Student: The target is the G domain of the GTPase Obg from Mesomycoplasma hyopneumoniae: ADIGLVGKPNAGKSTLLSLISNSKPKIANYEFTTLVPQLGVVKIYENSFVTADLPGLIQGASSGKGMGIIFLKHIERCRAIVHVIDFGSDNKNPIKDFIEIKSELEKFNKKLLDLNQIVIANKCDLPNFQFNLANFKRKFPKIKIIKSSLISAKQNEINIIKEKMFGLLGENQKKLEI

The starting design is a 67-residue minibinder: SARERTKGILRRTQEDFRGMQRDMRRYIRQQRAAGASEAELAELERQAAGYEQITINAITELQRILQ

This is the structural model for those sequences.
């Protein structure tokens, strides 16, 4: 995969994947119905990239023996990470969620922590959003943020998200070509 | 060009698929040699097919985009 999607359950990852991907899962016909789709092909204008739901894949690998780990080793070659975090719901702490997800990524493959990253601050329509956003920006001033309410996102908003995600692939985390 | 980049992604995804298949087949052979039951082996085959289908879906979509 080119981009790994990460985030807590119910943060909006599956909504994002369904919005940006042309894939239609056959959920009723697979043993992995709660984890499908785990890969999505995203088209943005003439360009394409592959994205994967990494926490869902990691969780399946820890419970699914060696077969899931084999799958993850072949699809984990991400060049960027996209965090989907709930900033608006009551009793959510986006800073804590971000830190906990990074800890899970480190346990799986610490090289993923070195990748370019962006945060989708989801549920921007809910009351706690602005407070949480301000706190998050103060704690992590260098992290790029996209505000969204994914469940109600319009096509132009989805296209902007795709463009930002694609842009991560064009940026090397290290500009060391000298 | 965008089309050449998409062809590159397709090629990379196909390489991942073939490598994944090889490793999954090797893993199943190892489990058989270690005494896994036919029921256990059938479950591993089903899991492998599921992961293969996820990857095939991505390959199919990339091929459609290149049409």
């Amino acid at each position: 995969a080119d981009i790994g999607l990460v985030g807590k359950p119910n943060a909006g990852k599956s909504t994002l994947l369904s919005l940006i991907s042309n894939s239609k899962p056959k959920i009723a016909n697979y043993e992995f119905t709660t984890l499908v789709p785990q890969l999505g092909v995203v088209k943005i204008y003439e360009n394409s990239f592959v994205t994967a739901d990494l926490p869902g894949l990691i969780q399946g690998a820890s419970s699914g023996k060696g077969m899931g780990i084999i799958f993850l080793k072949h699809i984990e070659r991400c060049r960027a990470i996209v965090h989907v975090i709930d900033f608006g719901s009551d009793n959510k702490n986006p800073i804590k969620d971000f830190i906990e997800i990074k800890s899970e990524l480190e346990k799986f493959n610490k090289k993923l922590l070195d990748l370019n990253q962006i945060v989708i601050a989801n549920k921007c329509d809910l009351p706690n959003f602005q407070f949480n956003l301000a706190n998050f920006k103060r704690k992590f001033p260098k992290i790029k943020i996209i505000k969204s309410s994914l469940i109600s996102a319009k096509q132009n908003e989805i296209n902007i998200i795709k463009e930002k995600m694609f842009g991560l692939l064009g940026e090397n985390q290290k500009k060391l070509e000298i | 060009s965008a089309r050449e980049r998409t062809k590159g992604i397709l090629r990379r995804t196909q390489e991942d698929f073939r490598g994944m298949q090889r490793d999954m087949r090797r893993y199943i052979r190892q489990q058989r040699a270690a005494g896994a039951s036919e029921a256990e082996l059938a479950e591993l085959e089903r899991q492998a097919a599921g992961y293969e289908q996820i990857t095939i879906n991505a390959i199919t979509e990339l091929q459609r985009i290149l049409q």

How does it sit?

Tutor: The structures and binding changes here are all computed predictions, not measurements. The binder lays two helices against the target. Its M20, M24, Y27 and Y51 gather around a helical patch formed by target M67, I70, F71 and H74. Binder I54 and L62 cover the target's strand residues L39 and V41. Among the polar contacts, binder R12 and D16 form salt bridges with target D2 and R77, respectively, and binder E61 hydrogen-bonds to target N22.

Student: Before I put T6N+I9V+T60E on the order sheet, does it hurt binding?

Tutor: No, it is predicted to help, and it becomes the working design. Binder T6 only grazes target S48, whereas N6 hydrogen-bonds to that serine and to the backbone of target E46 and S48. Binder position 9 stays marginal, and 60 has no lasting contact. The new amide plausibly explains the gain, though no variant isolates it.

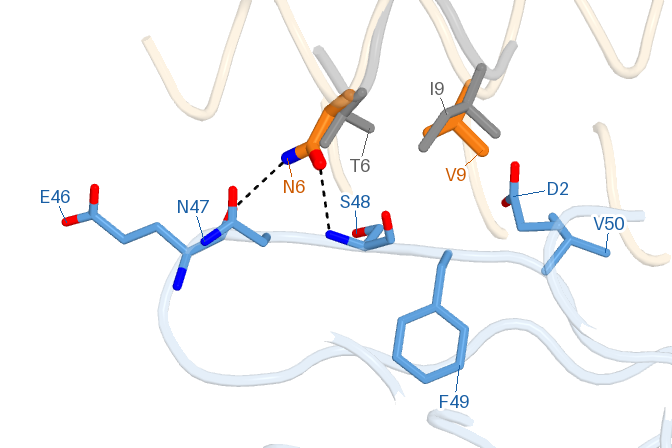
T6N and I9V near target D2, E46 and S48, with old side chains gray, new ones orange and target residues blue. Dashes in these pictures mark polar contacts in a single prediction; some don't hold up in repeat predictions, and the text doesn't count them.

Student: Can I order Y27S+Y51R+I54Y+L62I without worrying about losing binding?

Tutor: No, predicted binding drops sharply. The model cannot place this variant reliably, so its contacts are unknown. Both original binder tyrosines lie against target M67, and I suspect a small serine and a charged arginine cover that greasy surface poorly.

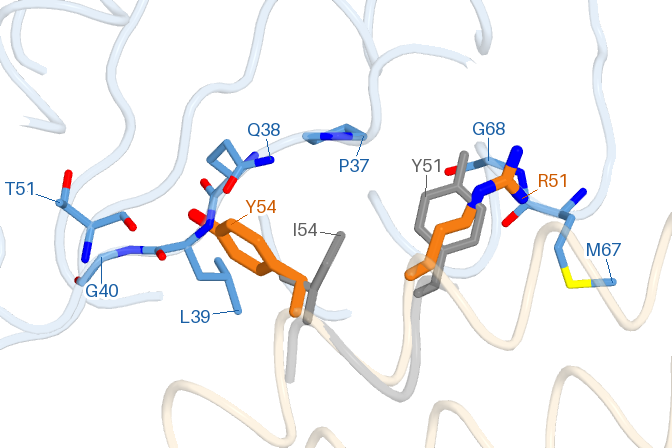
Y51R and I54Y overlaid on the earlier pose, near target P37, L39 and M67.

Student: Should R5K+R12K+N57F be considered a gain-of-binding variant?

Tutor: No, it loses binding in the prediction. Binder R5 gives up its hydrogen bond to target N47, and R12 its salt bridge with target D2, while F57 finds target P25. Lysine keeps the charge but may not reproduce arginine's reach and bonding geometry.

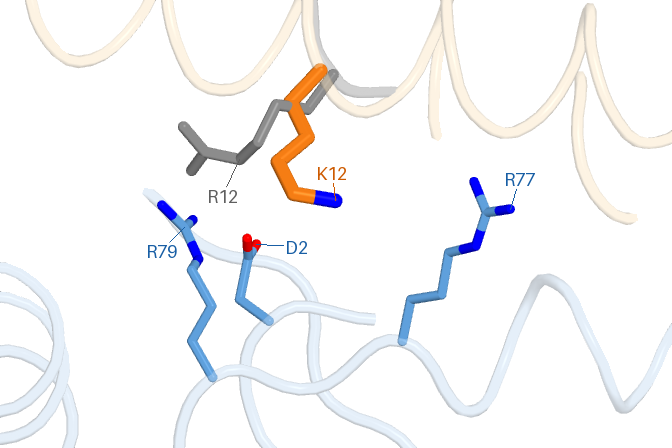
R12K beside target D2, R77 and R79.

Student: Is R12Q+D23N+Y27F expected to enhance or reduce affinity?

Tutor: It is expected to reduce it greatly, and no dependable placement emerges. The edits neutralize binder R12 and D23, the partners of target D2 and H74, and remove the hydroxyl from a ring lying on target M67 and I70. I cannot separate their effects.

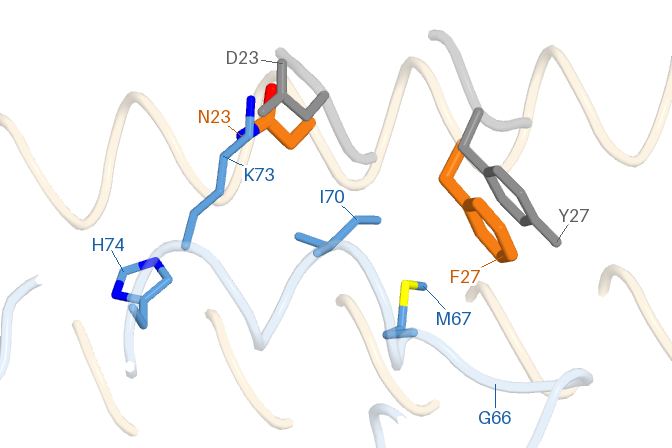
Y27F and D23N with target M67, I70 and H74.

Student: I'm thinking about D16L+E43Q+A48K. Worth it?

Tutor: Probably, yes. A gain is predicted, making this the working design. Binder position 16 trades its salt bridge with target R77 for packing against target H74 and I75. Binder K48 has less contact with target M67 than alanine does, and position 43 stays off the interface. Leucine's nonpolar contact may compensate for the lost charge pair.

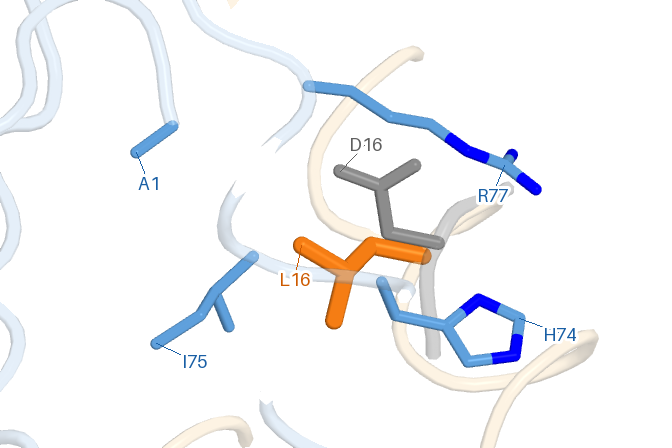
D16L beside target H74, I75 and R77.

Student: In the model, does D23T+Y27T+Y51F tighten or loosen the complex?

Tutor: It loosens the modelled complex. Binder position 23 loses its hydrogen bond to target H74, and both threonines settle on target I70. Binder F51 keeps target F71 but lets go of M67 and G68, so the tyrosine hydroxyl may help position the ring.

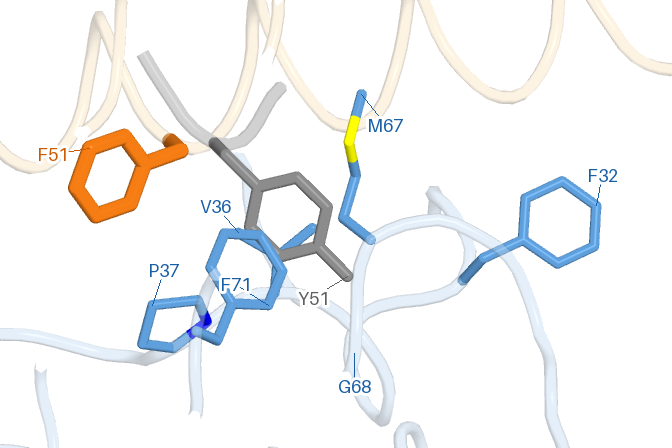
Y51F among target P37, M67, G68 and F71.

Student: Before I order M24V+I54K+E61Q, tell me: does it hurt binding?

Tutor: Yes, predicted binding suffers badly. The shorter binder V24 no longer reaches target F71. Binder K54 leaves target L39 and hydrogen-bonds to neighboring Q38, while binder Q61 bonds to target S23 instead of N22. The new polar contacts seem a poor exchange for hydrophobic packing.

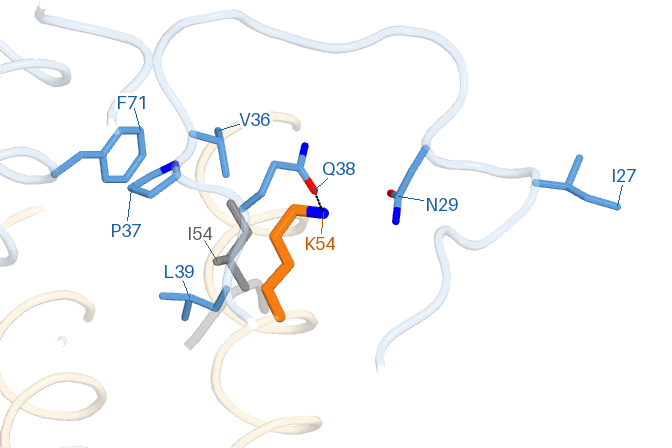
I54K near target V36, Q38 and L39.

Student: Can I order M20L+Q47Y+E61Y without risking binding?

Tutor: No, binding is predicted to drop. Binder L20 adds target I70, and binder Y47 extends beyond target M67 to F32, L35 and G64. However, binder Y61 lacks glutamate's hydrogen bond to target N22. That loss may contribute, and touching more of the target is evidently no guarantee of improvement.

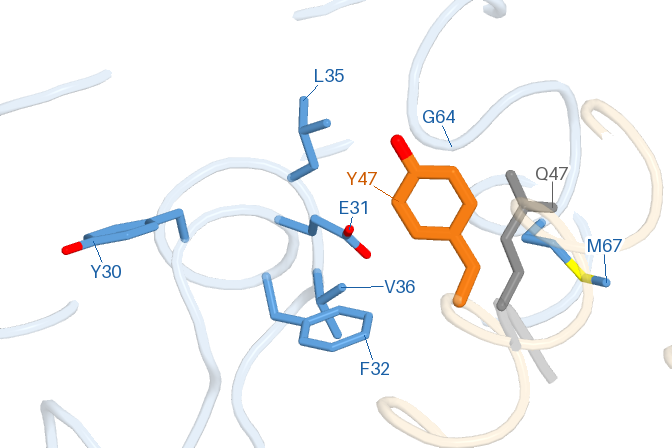
Q47Y near target F32, L35, G64 and M67.

Student: Does M20T+G50K+Y51V count as a gain-of-binding variant?

Tutor: No, computed binding falls. Binder T20 retains target F71 and H74, and binder K50 reaches target V36. But V51 loses the tyrosine's contacts with target F32, M67 and G68. Valine is probably too small to span that surface.

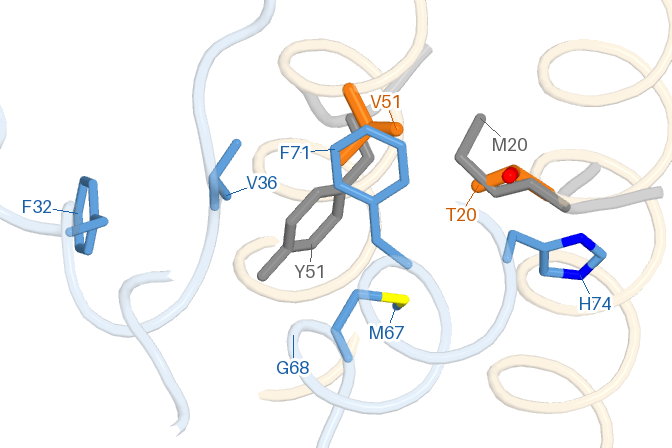
Y51V and M20T with target M67, F71 and H74.

Student: Would you expect R12T+L16H+I65Y to be affinity-enhancing or affinity-reducing?

Tutor: It is expected to be reducing. Binder Y65 gains hydrogen bonds to the backbone of target Y45 and E46. Meanwhile, T12 cannot keep the salt bridge with target D2, and H16 exchanges packing on target H74 and I75 for contact with R77 and a backbone hydrogen bond. The losses apparently outweigh the additions.

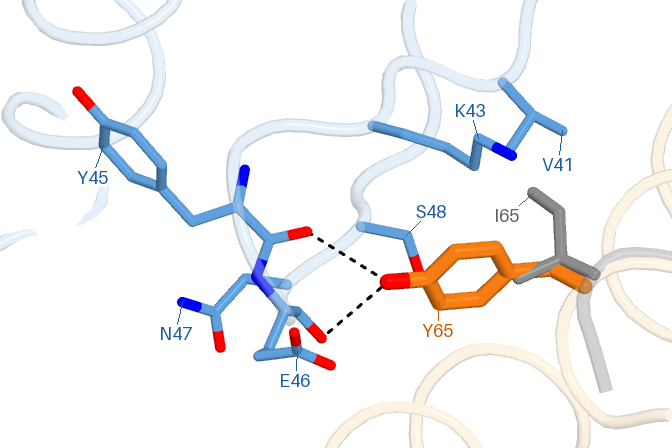
I65Y beside target K43, Y45, E46 and S48.

Student: I'm considering R12K+M24F+Q47I+I54F. Is it worthwhile?

Tutor: Probably not; binding is predicted to fall steeply. Binder K12 again misses target D2, and I47 loses target M67. Binder F24, like valine there, fails to touch target F71, suggesting that methionine's flexible shape matters. Binder F54 keeps its neighbors and adds target Q38, so its role is unclear.

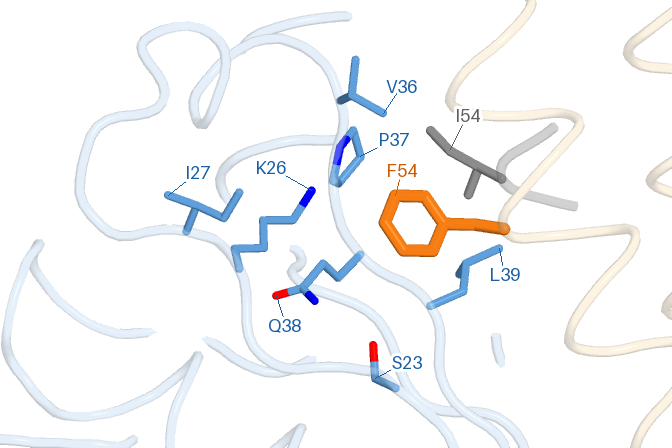
I54F near target V36, Q38 and L39.

Student: Does L16R+L44F+I54V tighten or loosen the modelled complex?

Tutor: It loosens it considerably in the model. Binder R16 abandons packing on target H74 and I75 to bond with the backbone of target R77, perhaps bringing like charges too close. Binder F44 only skims target M67, which leucine rests against. V54 retains target V36 and L39, so the contacts reveal little harm there.

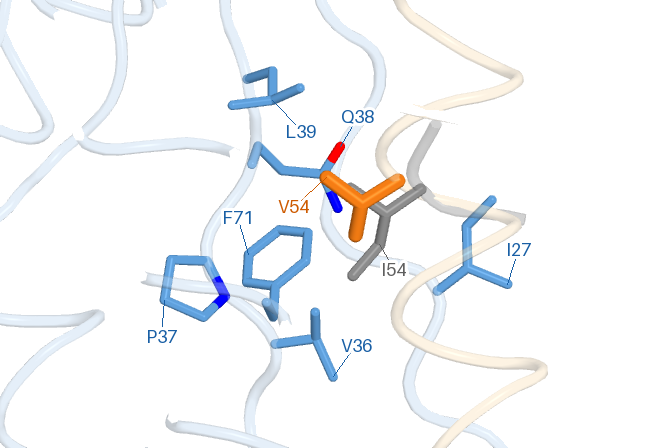
I54V beside target V36, L39 and F71.

Student: Before L16D+Q47E+K48M+T55F goes on the order sheet, does it hurt binding?

Tutor: No, the prediction is that it helps, and this becomes the working design. Where binder T55 makes only glancing contact, F55 nestles against target L39, F71 and I75, joining the strand and helical patches. Binder M48 meets target M67, E47 moves from that methionine to target F32, and D16 restores the salt bridge with target R77. Fuller hydrophobic coverage is a reasonable explanation, but the edits come together. Since D16L and its reversal both occur in improved variants, neither residue is established as superior.

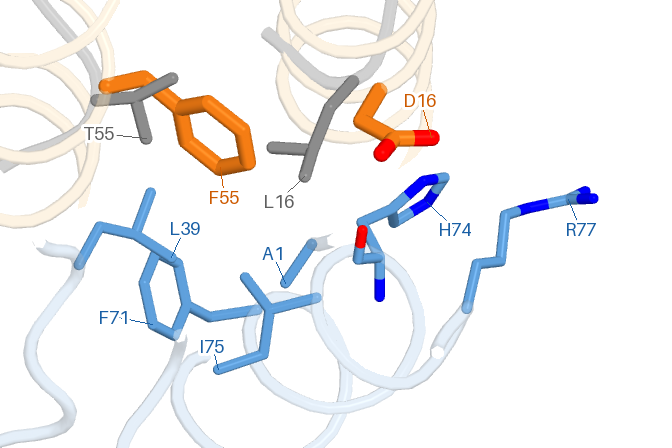
L16D and T55F with target L39, F71, I75 and R77.

Student: Can I order D16E+I54K+E61K and count on keeping binding?

Tutor: No, a large drop is predicted, and the binder shifts position. Its E16 still pairs with target R77, but K54 loses target L39 and K61 leaves target N22 and V41. Binder R5 and N6 also lose hydrogen bonds. The lysines may unseat the second helix from the strand.

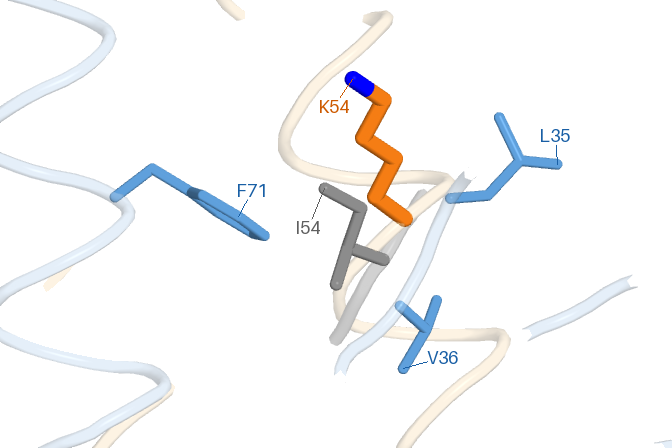
I54K near target L35, V36 and F71, with the old binder overlaid on the new pose.

Student: Should I regard V9Y+L44N+N57W as a gain-of-binding variant?

Tutor: No, it shows a heavy loss of predicted binding. Previously peripheral binder positions now engage: Y9 reaches target R79, F166 and L169, N44 touches target M67, and W57 spreads across target P25, L39 and V41. Yet binder F55 and A58 both lose target L39. The bulky additions may displace existing packing.

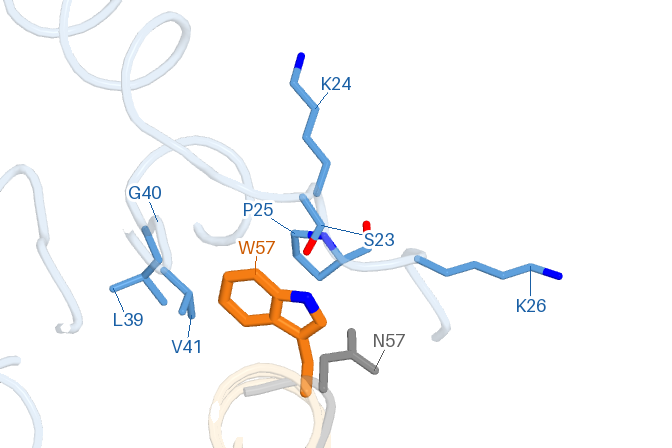
N57W beside target K24, P25, L39 and V41.

Student: Is T13K+D16S+E47D+I65L expected to raise or lower affinity?

Tutor: It is expected to lower it substantially. Binder K13 pairs with target D2, but R12 loses that same partner, and S16 cannot form the salt bridge with target R77. Binder D47 trades target F32 for a hydrogen bond to T33, while L65 adds target V41. The lysine appears to compete with an existing interaction.

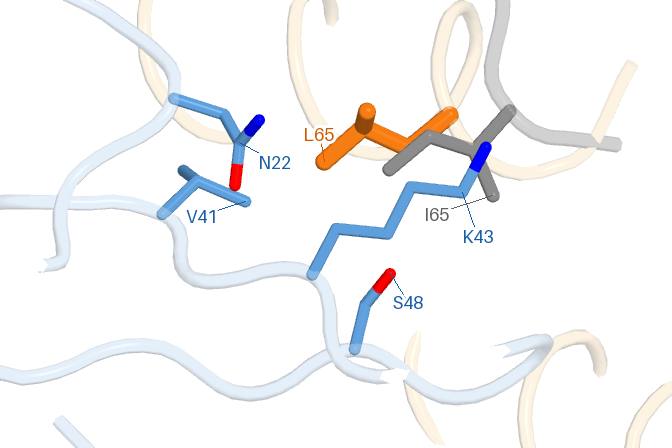
I65L near target V41 and K43.

Student: What about T13L+M20I+I65Y? Worth it?

Tutor: Probably not; predicted binding falls a long way. Binder L13 remains marginal, I20 keeps target F71 and H74, and Y65 keeps target K43 while adding V41. Binder N6 loses a hydrogen bond to target S48, and L62 loses target V50, but these modest changes do not readily explain so large a drop.

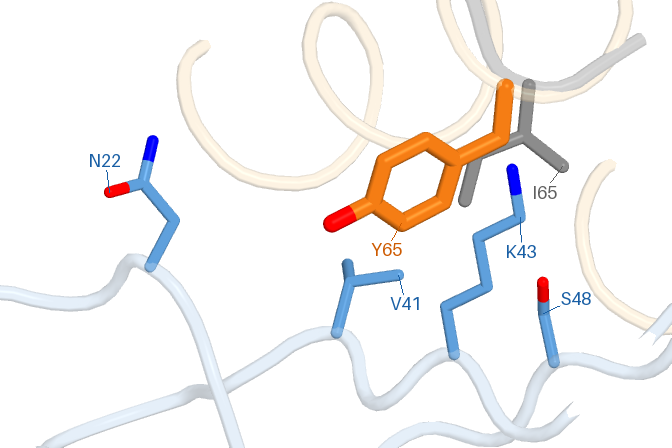
I65Y with target V41, K43 and S48.

Student: In the model, does A2L+T13M+E47K+E61W make the complex tighter or looser?

Tutor: The modelled complex is much looser. Binder L2 and M13 add packing against target N47 and V50, respectively, and K47 stays on target F32. However, W61 loses the hydrogen bond to target N22, while binder F55 and L62 come away from target L39 and V50. The larger side chains may disturb the fit along the strands.

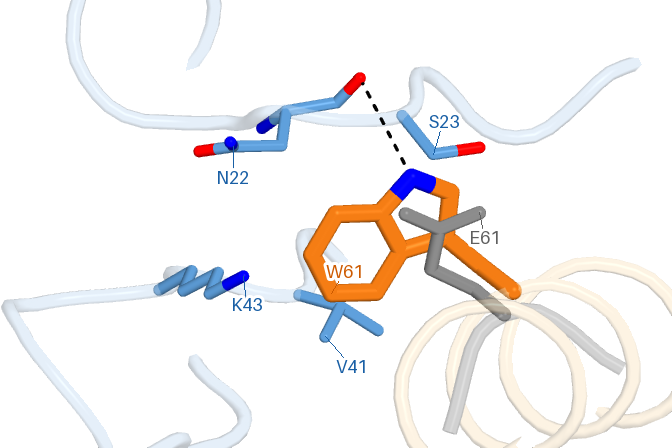
E61W beside target N22, S23 and V41.

Student: Which design comes out best overall?

Tutor: The working design carrying T6N+I9V+E43Q+Q47E+A48M+T55F+T60E relative to the start. It is predicted to bind far better than the starting design, with a confidently modelled interface.

Its sequence is: SARERNKGVLRRTQEDFRGMQRDMRRYIRQQRAAGASEAELAQLEREMAGYEQIFINAIEELQRILQ

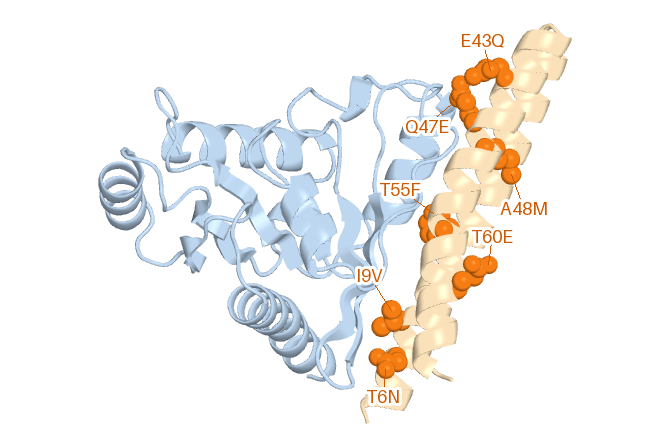
The final complex, with the target pale blue, the binder pale orange and side chains that differ from the start as orange spheres.

Student: So what does this target want from a binder?

Tutor: Because the edits come in groups, each preference is an inference. The predictions favor a continuous hydrophobic face: flexible methionines at binder 20, 24 and 48 and tyrosines at 27 and 51 around target M67, I70 and F71, with binder I54, F55 and L62 extending that face to target L39 and V41.

Around it, they favor well-matched polar groups: binder R5 and N6 for target E46 through S48, R12 for target D2, D23 for target H74, and E61 for target N22. Binder position 16 accommodates either aspartate, pairing with target R77, or leucine, lying against target H74 and I75.

They disfavor variants that shrink the binder's tyrosines, replace its R12 even with lysine, or exchange M20, M24, I54 or E61. They also argue against adding bulk or charge whose new contacts come at the expense of the central packing and established polar pairs.